# Mutating a minibinder against cysteine protease YraA

The target was the cysteine protease YraA.

Target sequence: MAAKILLVTGDAAESLEVLYPYQRLREEGYEVQIAAPSRKTLRLVVHDFEEGFDTYTEKPGYTLPADLAFSEVDPGQYAALVIPGGRAPEYLRNDPELRKICKAFFDADKPVAQICHGPLLTAAVGGLSGRRVTAYPALEPDMQAAGAEYQDAEVVVDGTLISSRAWPDHPAWMREFLAVLRVKAPVV

Starting binder sequence: NLSPERRKRKRRELAQLQEMLAEVQQMLAEVLKNPGSPEAQRRIARIQRAISANQERMAEIREELA

Structure prediction before any mutation:
Amino acid sequence: MAAKILLVTGDAAESLEVLYPYQRLREEGYEVQIAAPSRKTLRLVVHDFEEGFDTYTEKPGYTLPADLAFSEVDPGQYAALVIPGGRAPEYLRNDPELRKICKAFFDADKPVAQICHGPLLTAAVGGLSGRRVTAYPALEPDMQAAGAEYQDAEVVVDGTLISSRAWPDHPAWMREFLAVLRVKAPVV
Amino acid sequence: NLSPERRKRKRRELAQLQEMLAEVQQMLAEVLKNPGSPEAQRRIARIQRAISANQERMAEIREELA
Repeated sequence: MAAKILLVTGDAAESLEVLYPYQRLREEGYEVQIAAPSRKTLRLVVHDFEEGFDTYTEKPGYTLPADLAFSEVDPGQYAALVIPGGRAPEYLRNDPELRKICKAFFDADKPVAQICHGPLLTAAVGGLSGRRVTAYPALEPDMQAAGAEYQDAEVVVDGTLISSRAWPDHPAWMREFLAVLRVKAPVV
Repeated sequence: NLSPERRKRKRRELAQLQEMLAEVQQMLAEVLKNPGSPEAQRRIARIQRAISANQERMAEIREELA
């Protein structure tokens, strides 16, 4: 059976944080499906780190069709979960269907790769208590409030939970996620 | 220095890896019945790598639980 990976996102997700894992995982032989609150063409953003600006900037990014709506997802059909950042997790974390999906991956101890603001979702479902994580650095207080041990590093691996800070950390993020996938969900 | 929660997750991971190893070993035995094609040889190589990675992770977990 081909290993399928679910990527959960929405409008205003960060373009690189969606498209890099999408392409990288498919290069390795995985099928990747993009789920969003509804089937539609998503409007992504670009978050960049420009000198002299106190946080990231935001510009319009790529557009990308969603493969399915959250209500259509059967978590049992997927070997792993990817949670990109950007602005999307801010509102996605309140979606009741997505919360059920996310909880199912944690309950089954399936690999989860999260980045940037993606941990706002996993925090909301109670998945981070006692876990070691990283996230976009401004979220350290939010990670601590969720009961996580926050580490400022380009990647943190806590068993099946792989976290990174932002798109500059993508090489470490996917390197470690793929290492877990080669064990937990090999392409055979 | 593993907490009870971390030890429980590692024991669960170990059980899952044991089940997967049995499945992948069965896949290898099946492919080896007709190994001659280039496609079969590529699949054998992928399966052998999966077995090796599985066994290495199980050994790591057993060490961590010791």

Every structure and binding outcome here was computed, and none was measured.

## 1. Mutant M20->Y

As long as M20->Y was included, the binder was predicted to fall far short of the starting design. In helix 1, M20 had rested against target K184 and P186, whereas the mutant had no reliable pose. The rigid aromatic ring may have fitted poorly where flexible methionine could adapt.

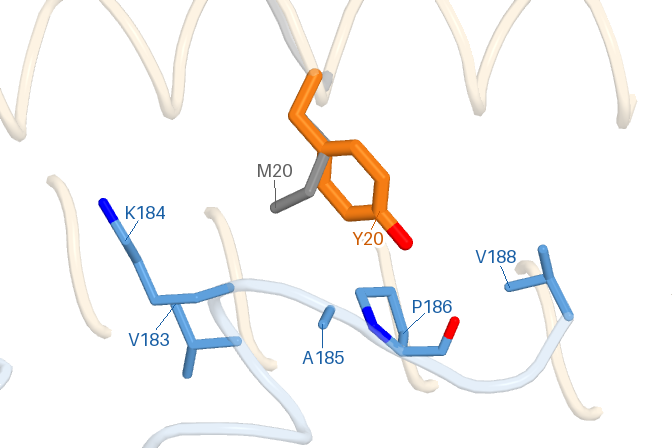
M20->Y is overlaid on the earlier pose near target K184 and P186, with the old side chain gray, the new one orange and target residues blue. The close-ups each come from a single predicted structure, whose polar contacts are dashed; only those that persist from model to model count as bonds in the text.

## 2. Mutant M20->E

Bearing M20->E, the binder was predicted to bind far less strongly, and its placement became uncertain. Glutamate might have paired with target K184, but charge suits the nonpolar P186 ring poorly. Together, both replacements suggested a preference for a flexible, hydrophobic side chain.

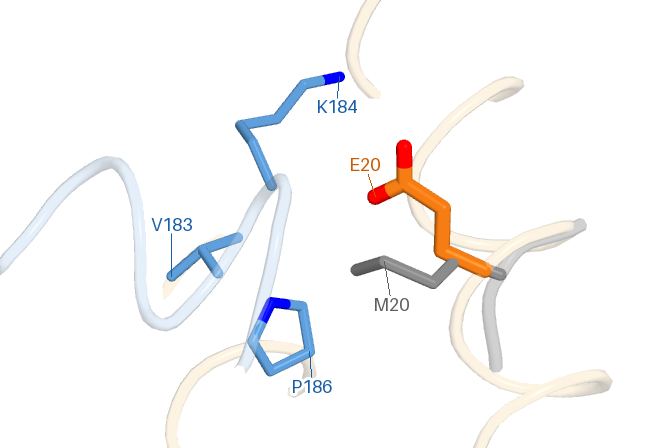
M20->E is shown beside target V183, K184 and P186.

## 3. Mutant E13->L

Upon E13->L, the complex was expected to form far less readily. E13, in helix 1, had only grazed target D109 and K184, yet the mutant lacked a dependable pose. Leucine may have removed a useful attraction to the lysine.

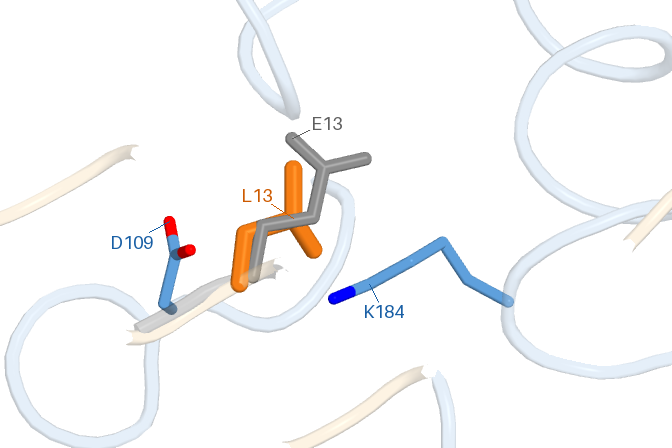
E13->L is overlaid on the earlier pose near target D109 and K184.

## 4. Mutant R6->E

With R6->E included, the binder was predicted to underperform the starting design severely. From helix 1, R6 had formed a salt bridge with target D158 and a hydrogen bond to the G130 backbone, despite the target's nearby R132. The mutant could not be placed reliably, probably because glutamate supplied neither bond and repelled D158.

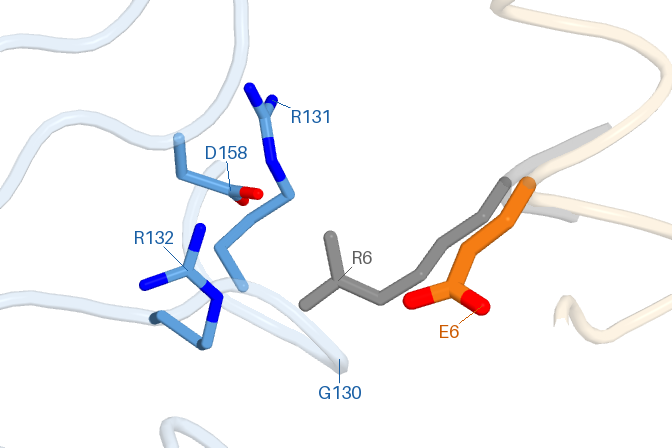
R6->E is overlaid on the earlier pose near target G130, R132 and D158.

## 5. Mutant R43->V

Bearing R43->V, the binder had far weaker predicted binding. R43, in helix 2, had merely brushed target V188, which hardly explained why the pose became uncertain. Valine's low helix propensity may have contributed.

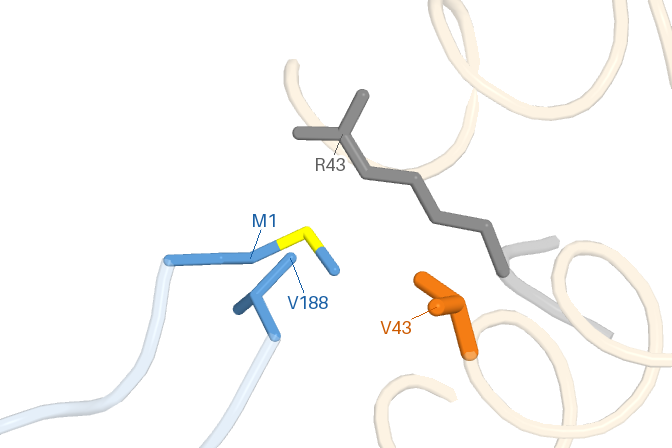
R43->V is shown with target M1 and V188.

## 6. Mutant E13->Q

Upon E13->Q, the complex was expected to form far less readily, and no convincing pose emerged. Glutamine preserved glutamate's size and polarity but, like leucine, lacked its charge. This strengthened the inference that negative charge near target K184 mattered.

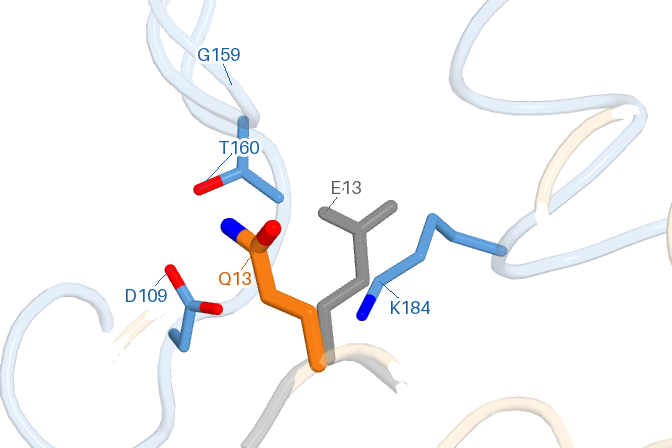
E13->Q is overlaid on the earlier pose near target D109, G159, T160 and K184.

## 7. Mutant R49->E

As long as R49->E was included, the binder was predicted to outbind the starting design. Neither residue at this helix 2 position contacted the target steadily, although binder M27 gained packing against target M1. Glutamate may have eased repulsion within the arginine-rich helix. This mutant became the working design.

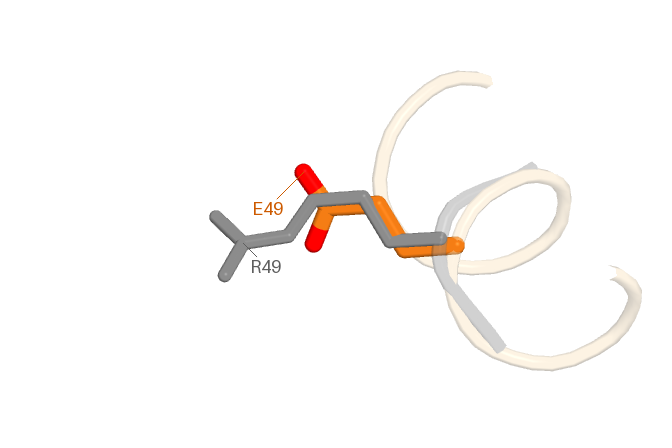
R49->E is shown with no target residue close enough to draw.

## 8. Mutant R12->K

Bearing R12->K, the binder had essentially unchanged predicted affinity. Lysine retained both the positive charge and the hydrogen bond from helix 1 to the target D107 backbone. Binder M27 lost its contact with target M1, suggesting that this contact mattered little. The working design kept R12.

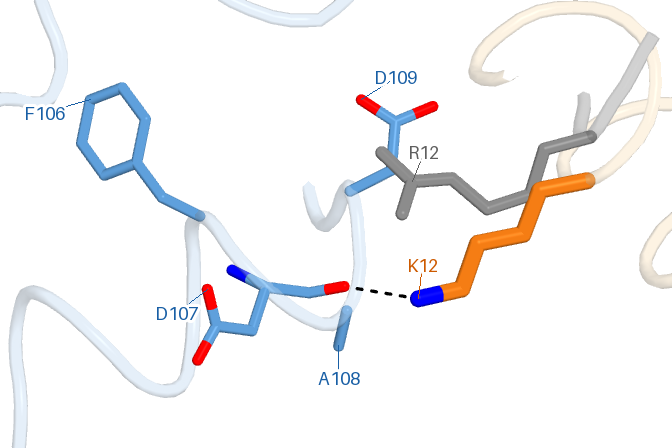
R12->K is shown beside target D107, A108 and D109.

## 9. Mutant R46->I

Upon R46->I, the complex was expected to form far less readily. R46, in helix 2, had hydrogen-bonded to the backbone of target V187. An isoleucine side chain cannot make that bond, which plausibly explained the mutant's uncertain placement.

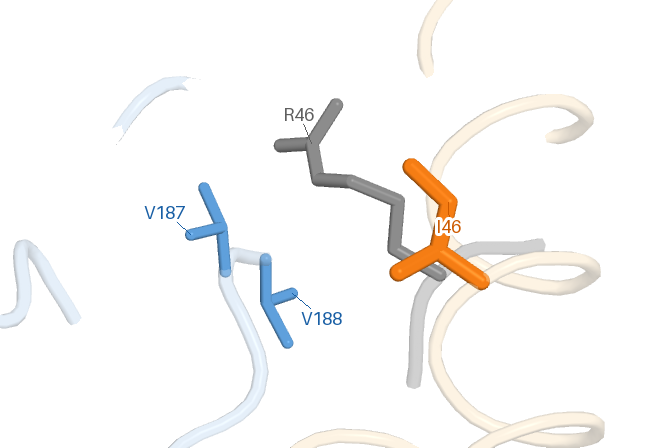
R46->I is shown beside target V187 and V188.

## 10. Mutant A53->L

With A53->L included, the binder was predicted to outbind the working design. From helix 2, alanine had scarcely reached target R182 and V183, whereas leucine packed against R182. The longer side chain probably covered the nonpolar stem of that arginine. The mutation was carried forward alongside R49->E.

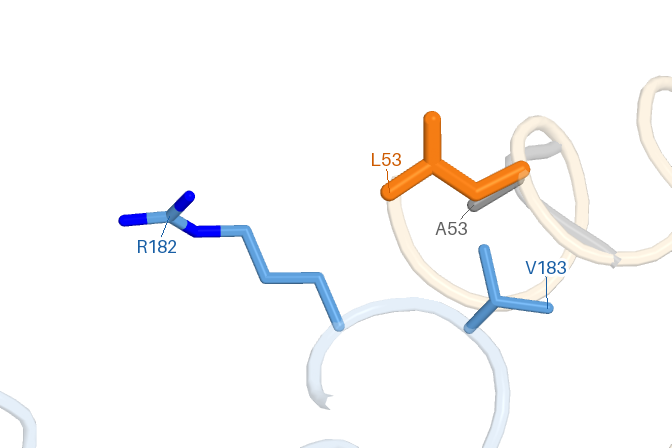
A53->L is shown beside target R182 and V183.

## 11. Mutant R9->Y

Bearing R9->Y, the binder was predicted to bind far less strongly. R9, in helix 1, had lain against target R131 despite their like charges. Tyrosine held no lasting contact, and binder R6 lost its hydrogen bond to target G130. Arginines can stack, so the original pair may have steadied this end of the helix.

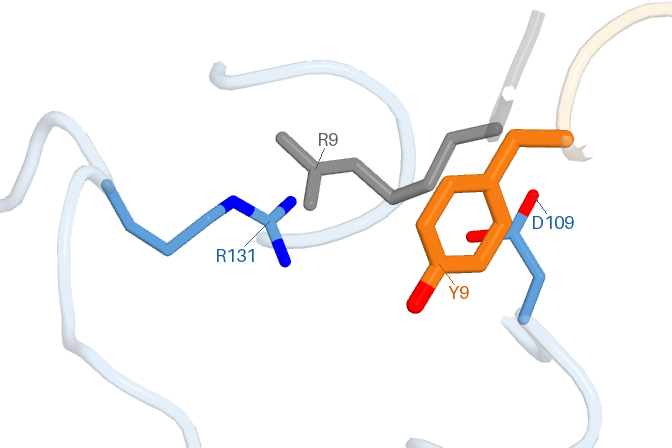
R9->Y is shown with target D109 and R131.

## 12. Mutant R43->V

Upon R43->V in the updated working design, the complex was expected to form far less readily. Here R43 had hydrogen-bonded to the backbone of target V188, and valine again left the pose uncertain. Both attempts suggested that a long, polar, helix-compatible residue suited this position.

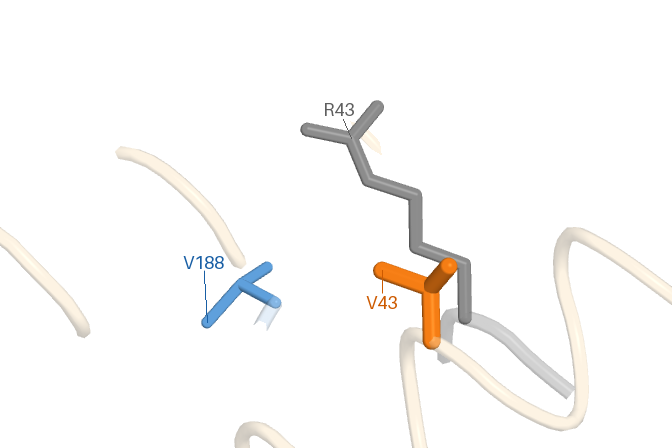
R43->V is shown beside target V188.

## 13. Mutant N54->Q

As long as N54->Q was included, the binder was predicted to outbind the working design. Asparagine, in helix 2, had made no consistent contact, while glutamine packed against target V183 and hydrogen-bonded to its backbone. The extra methylene apparently supplied the necessary reach, outweighing lost packing between binder M20 and target P186. The mutation joined the working design.

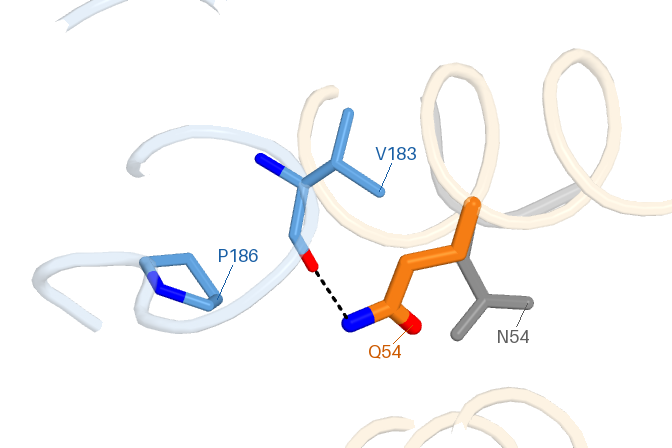
N54->Q is shown beside target V183 and P186.

## 14. Mutant K10->L

Bearing K10->L, the binder had weaker predicted binding. Neither residue at this helix 1 position engaged the target steadily, but binder R6 lost its bonds to target G130 and D158 and its proximity to R132. The harm therefore seemed indirect, and K10 stayed.

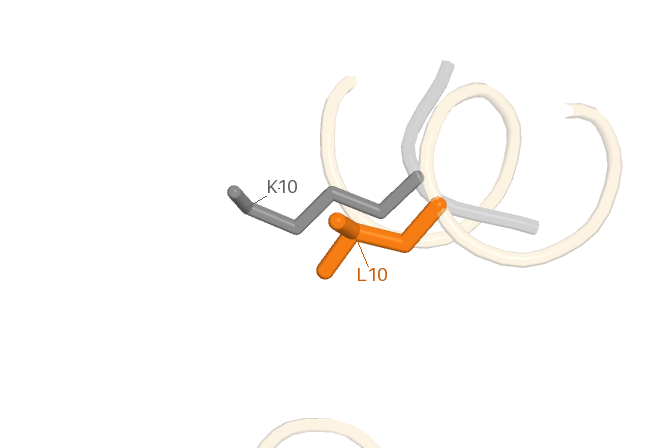
K10->L is shown with no target residue near enough to draw.

## 15. Mutant L53->A

Upon the reversion L53->A, the complex was expected to form less readily. Packing against target R182 gave way to glancing contact with R182 and V183. Binder L17 newly met target V183, but apparently did not compensate, so leucine was retained.

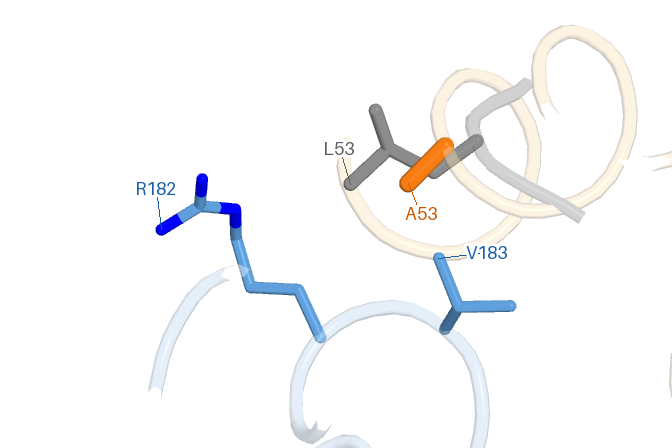
L53->A is shown beside target R182 and V183.

## 16. Mutant L53->M

With L53->M included, the binder was predicted to underperform the working design. Methionine packed against target V183 as well as R182, so the contacts alone did not explain the decline. Its more flexible chain may have cost more to hold in place than leucine's.

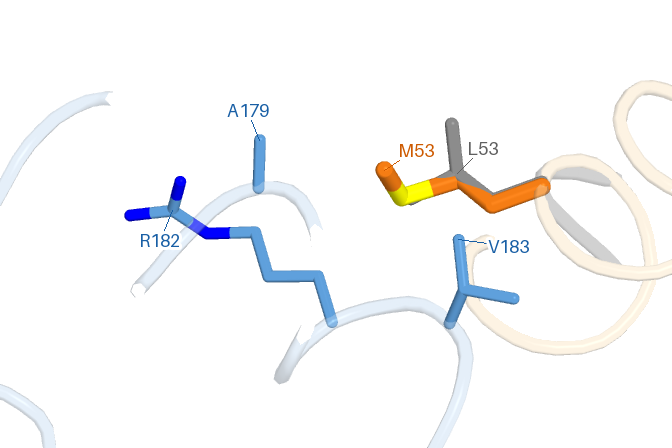
L53->M is shown with target A179, R182 and V183.

## 17. Mutant R12->K

Bearing R12->K, the binder had about the same predicted affinity as the working design. Lysine again preserved the hydrogen bond to the target D107 backbone, suggesting that either basic residue could serve. The mutation was not adopted.

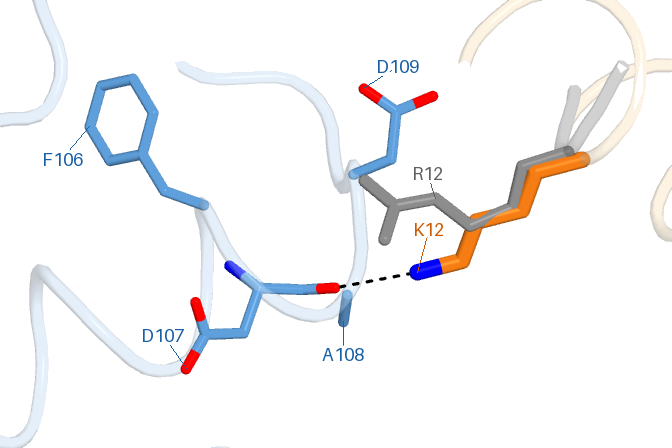
R12->K is shown with target F106, D107, A108 and D109.

## The resulting design

The best design combined R49->E, A53->L and N54->Q, and was predicted to bind far better than the starting design, with a confidently modelled interface.

Final binder sequence: NLSPERRKRKRRELAQLQEMLAEVQQMLAEVLKNPGSPEAQRRIARIQEAISLQQERMAEIREELA

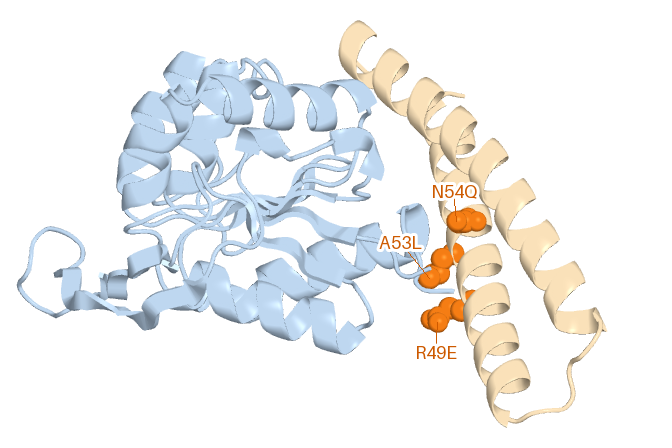
The whole final complex is shown with the target pale blue, the binder pale orange and the side chains changed from the start as orange spheres.

## What YraA wanted from a binder

On binder helix 1, the predictions favored arginine at 6 for target D158 and G130, arginine at 9 against target R131, and negative charge at 13 and flexible, hydrophobic methionine at 20, both near target K184. Position 12 accepted arginine or lysine for the target D107 backbone.

On helix 2, they favored long hydrogen-bond donors at 43, 46 and 54, able to reach backbone near the end of the target chain, although the bond from 43 appeared only in some models. Leucine at 53 suited target R182 better than alanine or methionine did, and glutamate beat arginine at 49 without steady target contact.

Binder Q16 also hydrogen-bonded to target A108 and K184, while binder M27, I47, A50 and R57 packed along target V183, P186 and V188. These positions were never varied, so their preferences remained unknown.

The predictions argued against reversing the charge at 6, neutralizing 13, placing tyrosine at 9, placing tyrosine or glutamate at 20, and using beta-branched hydrophobic residues at 43 or 46. They also favored keeping lysine over leucine at 10, a reminder that a residue with no steady target contact was not necessarily free to change.